The target, an IrrE N-terminal-like domain-containing protein: MTINEIVRKYNIKLCEYSPELWDRAGFYYAPLRTVYINSNLSEREKKKVIYHELGHLEHDASQYDRRRELFEIQANRKMIHSILEEELSCCDKEEIESFNYVQFMKKYDLASMVDEELIKEEFLKLIS

The starting design, a 64-residue minibinder: NSHRHLTPADEKEVKRLMRRFMSSPDPDPKDIERLLELLIAASAKGYIDELMKHFKENLPNPYF

The site is a largely aromatic and aliphatic surface. The binder's second and third helices cover target Y17, L21, W22, F27, Y29, P31, L32 and Y36, and also reach the charged K13. The binder's short C-terminal strand forms backbone hydrogen bonds with target Y28 and A30 and extends toward target H56, H59, A61 and Y64. All structures and binding outcomes here are computed, and none is measured. Each step makes a mutation in the running best, which at first is the starting design.

Q: Is F to I at position 55, in the binder's third helix, an improvement over the running best?

A: No, predicted binding is on par. F55 rests against target Y29, which the smaller isoleucine only grazes. Elsewhere, binder I40 and F64 pick up target W22 and F71, while binder P29 and L36 let go of target P31 and Y36. These shifts may offset one another. F55 stays.

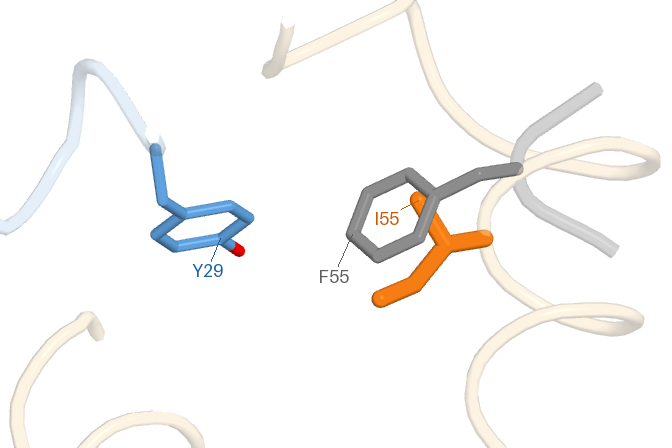
F to I at position 55 beside target Y29, with the old side chain in gray, the new one in orange and target residues in blue. Only one of the repeated predictions is pictured each time, with dashes for its possible hydrogen bonds; the text follows the consensus of the predictions, so the two can differ.

Q: How does the variant with S to N at position 43, in the loop after the second helix, bind compared with the running best?

A: It is predicted to bind more tightly. Serine lightly brushes target S18 and L21, and asparagine brushes E20 as well. The longer amide may suit this partly polar edge, but such faint contacts do not really explain the gain. N43 is carried forward.

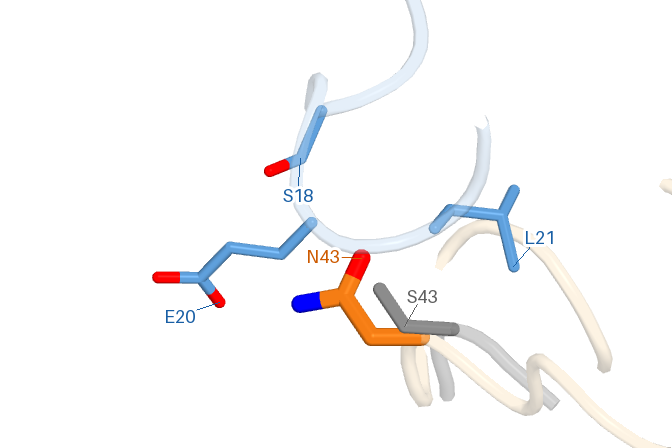
S to N at position 43, with target S18, E20 and L21.

Q: Which binds more strongly, the running best or the variant with P to L at position 60, in the loop before the binder's strand?

A: The variant appears stronger in the prediction. Proline lies against target A61, whereas leucine gives that up and only skims target Y29. Binder I48 also gains contact with target W22. Since leucine itself touches so little, the benefit may come from freeing the backbone of proline's ring constraint. L60 joins the running best.

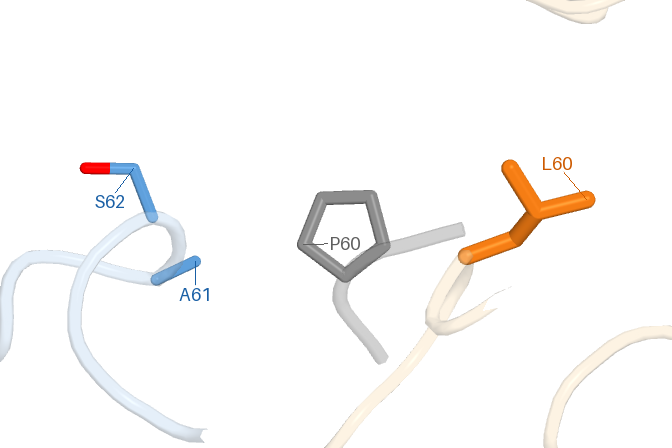
P to L at position 60, with target A61 and S62.

Q: Does N to S at position 1, the binder's N terminus, gain or lose affinity?

A: Neither; predicted affinity is conserved. Asparagine has only a glancing contact with target E20, and serine has no lasting partner, so little seems to be at stake. N1 is retained.

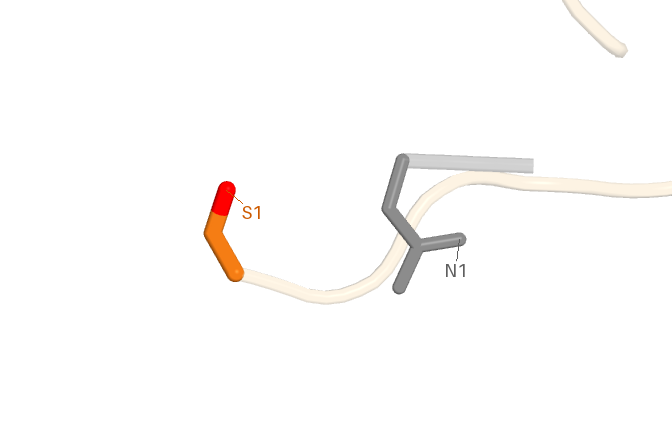
N to S at position 1, with the old binder laid onto the new pose and no target residue near enough to draw.

Q: Is I to T at position 48, in the third helix, an improvement over the running best?

A: No, it is a large step backward in predicted binding. I48 nestles against target L21 and W22, and with threonine the binder can no longer be placed reliably on the target. Threonine is smaller and brings a hydroxyl to a greasy patch, which probably undoes important hydrophobic packing. I48 stays.

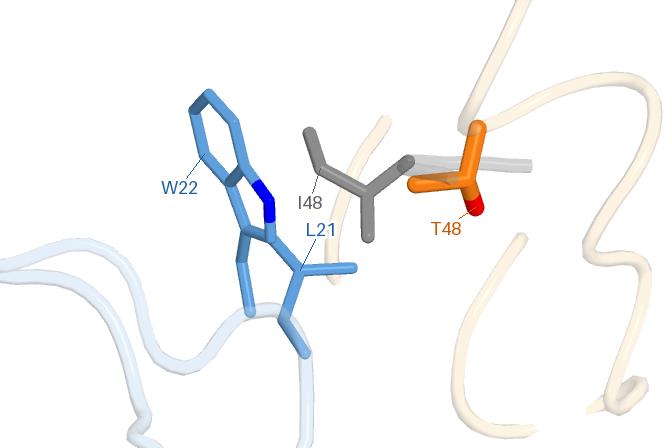
I to T at position 48, with target L21 and W22.

Q: How does the variant with L to V at position 36, in the second helix, bind compared with the running best?

A: It is predicted to bind far more weakly. L36 fits against the rings of target F27 and Y36, while the variant yields no trustworthy bound arrangement. Valine is also nonpolar, but it is shorter and branches next to the backbone, so it may both fall short of the rings and sit less comfortably in a helix. L36 is kept.

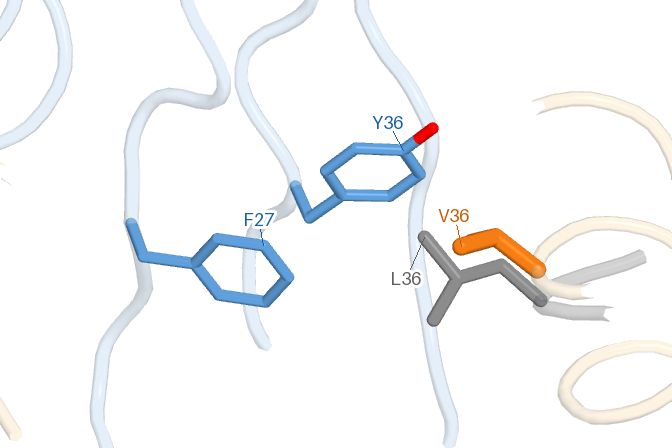
L to V at position 36, with target F27 and Y36.

Q: How does E to M at position 33, also in the second helix, rank against the running best?

A: The running best binds far more strongly in the prediction. E33 forms a salt bridge with target K13 and leans on target L32. Methionine could offer nonpolar contact but cannot pair with lysine's charge. The lost salt bridge is the likely cause, although the variant's placement is too uncertain to show its contacts. E33 remains.

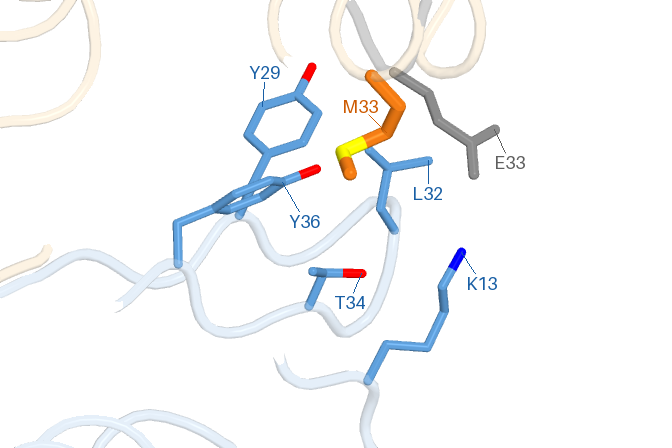
E to M at position 33, with the variant laid onto the earlier design's pose and target K13, Y29, L32, T34 and Y36 drawn.

Q: Does P to V at position 62, in the binder's strand, gain or lose affinity?

A: It gains predicted affinity. In the running best, P62 touches target Y64, whereas valine settles against target F27 and Y29. Neighboring binder N61 also gains a backbone hydrogen bond with target A30 and contacts with target P31 and A61. Valine favors extended backbones and has the amide hydrogen that proline lacks, so it plausibly helps this segment lie along the target's strand. V62 is carried forward.

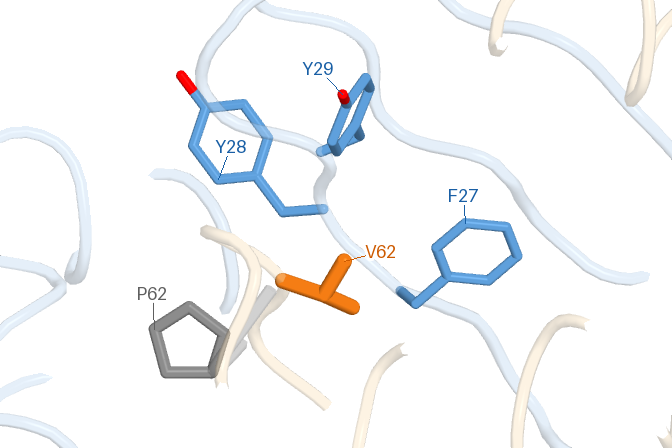
P to V at position 62, with the old binder laid onto the new pose and target F27, Y28 and Y29 drawn.

Q: Is N to D at position 61, just before the strand, an improvement over the running best?

A: No, the two are on par in the prediction. Aspartate keeps the hydrogen bond with target A30 and the contacts with target P31 and A61. That bond joins backbone to backbone, which may be why the new charge matters little. An added hydrogen bond from the backbone of binder F64 to target Y64 brings no clear benefit. N61 stays.

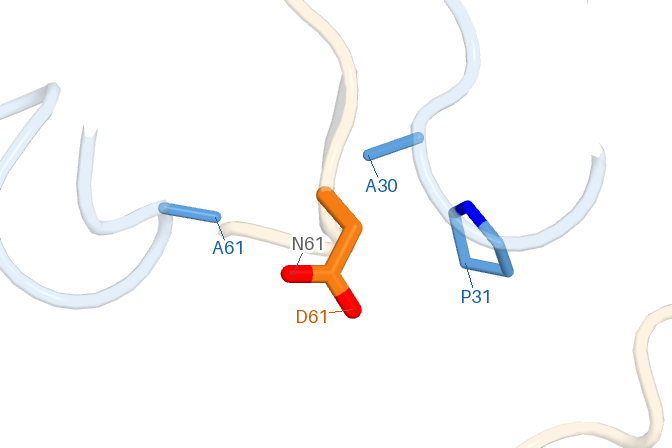
N to D at position 61, with target A30, P31 and A61.

Q: How does the variant with R to L at position 4, in the N-terminal loop, bind compared with the running best?

A: It is expected to bind about as well. Neither side chain holds a steady contact with the target, so removing the positive charge appears to leave the interface alone. R4 is retained.

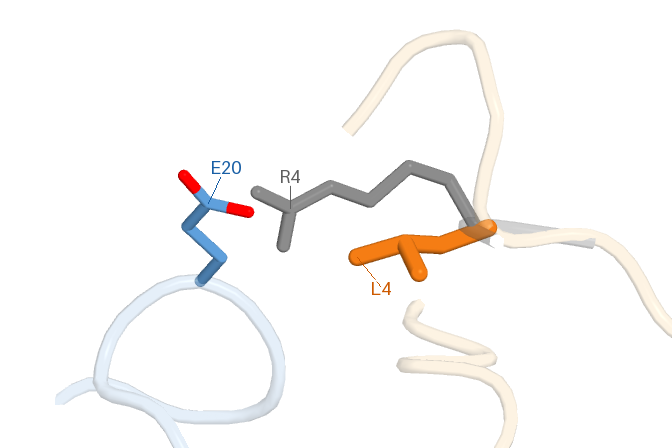
R to L at position 4, with target E20.

Q: Which binds more strongly, the running best or the variant with D to V at position 49, in the third helix?

A: Neither; they look equivalent in the model. Aspartate just reaches target W22, and valine makes no persistent contact. A hydrophobic side chain presumably earns nothing near tryptophan unless it actually meets the ring. D49 stays.

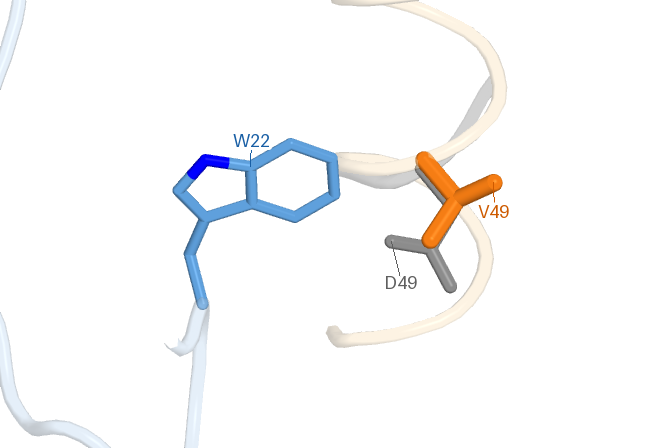
D to V at position 49, with target W22.

Q: Does F to L at position 64, the binder's C terminus, gain or lose affinity?

A: Neither; computed affinity is about the same. In the running best, F64 lies against target W22 and F27. Leucine keeps W22 and loses F27, which suggests that a smaller nonpolar side chain can stand in for the ring. F64 is kept.

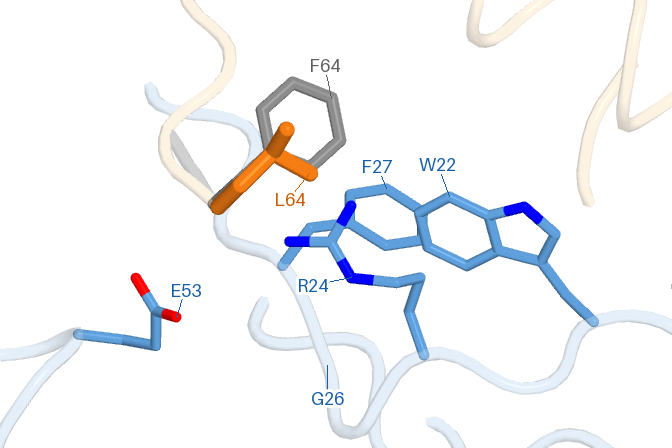
F to L at position 64, with target W22, R24, G26, F27 and E53.

Q: Is I to F at position 48, in the third helix, an improvement over the running best?

A: No, predicted binding is on par. I48 now contacts target L21, and phenylalanine spreads across W22 and F27 as well, but binder V62 loses its contact with target Y29. Taken with the threonine result, this suggests that the position needs a substantial nonpolar side chain, with no reward for further bulk. I48 remains.

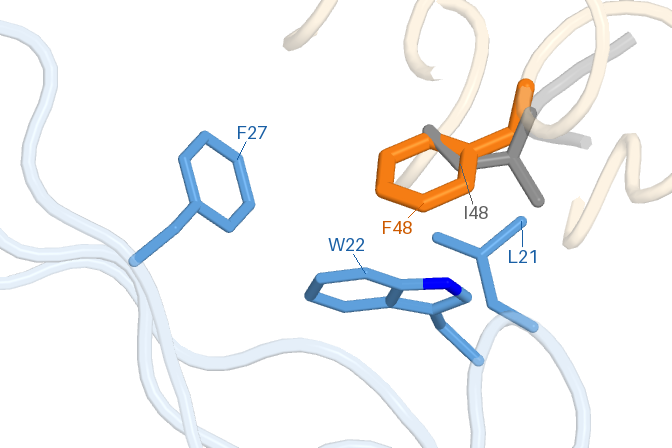
I to F at position 48, with target L21, W22 and F27.

Q: How does the variant with R in place of F at position 64, at the end of the strand, bind compared with the running best?

A: It is predicted to bind more weakly. Arginine gives up the packing against target W22 and F27 and brings its positive charge close to target R24 and R68. Lost packing and repulsion probably outweigh its new backbone hydrogen bond to target H52. F64 stays.

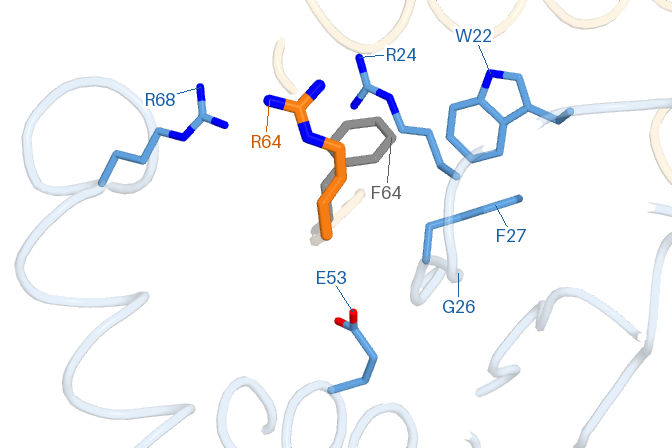
F to R at position 64, with target W22, R24, G26, F27, E53 and R68.

Q: How does K to H at position 56, in the third helix, rank against the running best?

A: Their predicted binding looks equivalent. K56 sits near the like charge of target R24, while the mostly neutral histidine has no stable target partner. Removing that pairing brings no evident gain, perhaps because a flexible lysine can already ease the repulsion. K56 is retained.

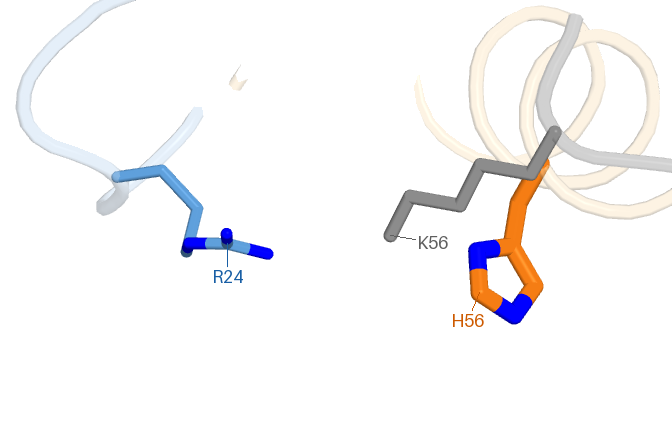
K to H at position 56, with target R24.

Q: Does R to Y at position 4, in the N-terminal loop, gain or lose affinity?

A: Neither; modelled affinity is conserved. Like arginine and leucine, tyrosine finds no lasting hold on the target, consistent with a position outside the interface. R4 stays.

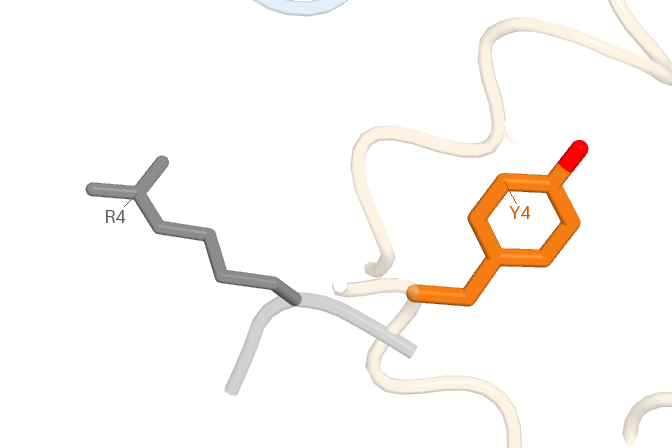
R to Y at position 4, with the old binder laid onto the new pose and no target residue near enough to draw.

Q: Is L to V at position 59, in the loop after the third helix, an improvement over the running best?

A: No, it is predicted to be on par. Leucine rests on target D65, and the shorter valine loses that contact. A nonpolar side chain against a charged aspartate probably contributes little to begin with. L59 is kept.

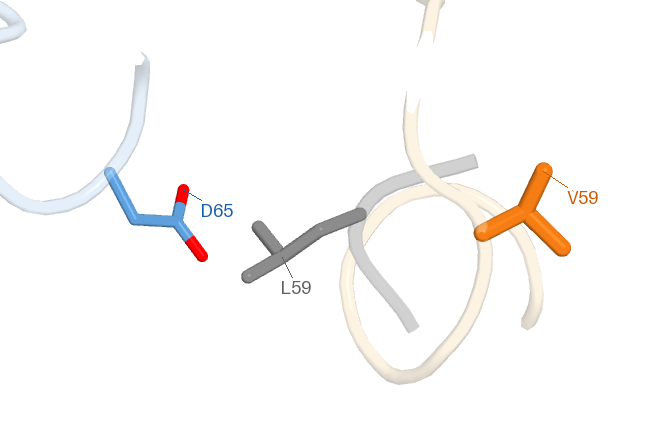
L to V at position 59, with target D65.

Q: How does the variant with I to T at position 32, in the second helix, bind compared with the running best?

A: It is predicted to bind much as the running best does. Both side chains sit against target Y29, and threonine adds a hydrogen bond to it. That bond may compensate for the smaller nonpolar surface, in contrast to the same mutation at position 48. I32 stays.

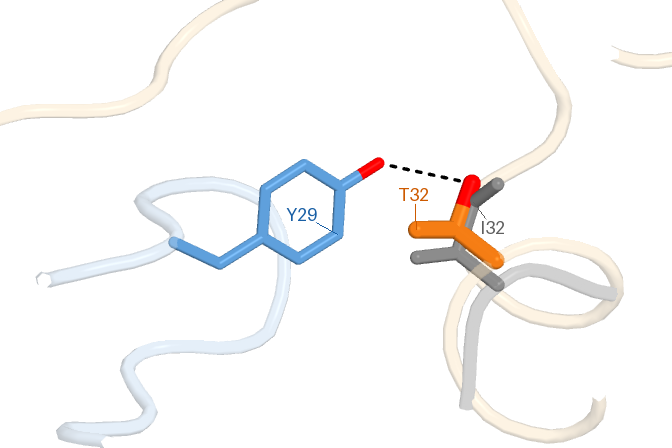
I to T at position 32, with target Y29.

The best design overall carries S to N at position 43, P to L at position 60 and P to V at position 62. It is predicted to bind far better than the start, and its interface is modelled with confidence.

Its sequence: NSHRHLTPADEKEVKRLMRRFMSSPDPDPKDIERLLELLIAANAKGYIDELMKHFKENLLNVYF

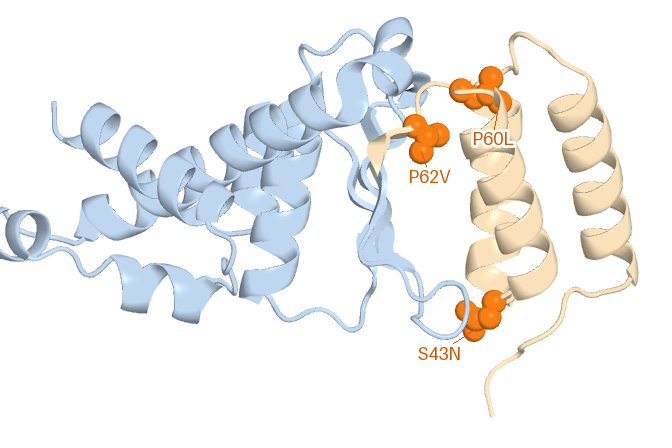
The whole final complex, with the target in pale blue, the binder in pale orange and the side chains that differ from the start as orange spheres.

Against this target, the predictions favor helices that combine well-fitted hydrophobic side chains with a complementary charge. The binder positions that appear to carry the interface are 33, with a glutamate for target K13; 36, with a leucine long enough to reach target F27 and Y36; and 48, with isoleucine or phenylalanine beside target L21. Binder P29, I40 and M52 extend the nonpolar face, though no mutation tests them. Binder positions 32 and 55, around target Y29, tolerate smaller side chains, and asparagine is favored over serine at 43 for reasons the contacts leave unclear.

Near the binder's C terminus, the predictions favor leucine at 60 and valine at 62 over proline. In the best design, binder N61 and Y63 make the backbone hydrogen bonds to target A30 and Y28 that P62 and F64 make at the start, and Y63 lies among target Y28, H56, H59, A61 and Y64. Binder position 64 then suits a nonpolar side chain against target W22. The changes to avoid are losing the negative charge at 33, shortening the side chain at 36, putting a small polar residue at 48, and placing a positive charge at 64 near target R24 and R68.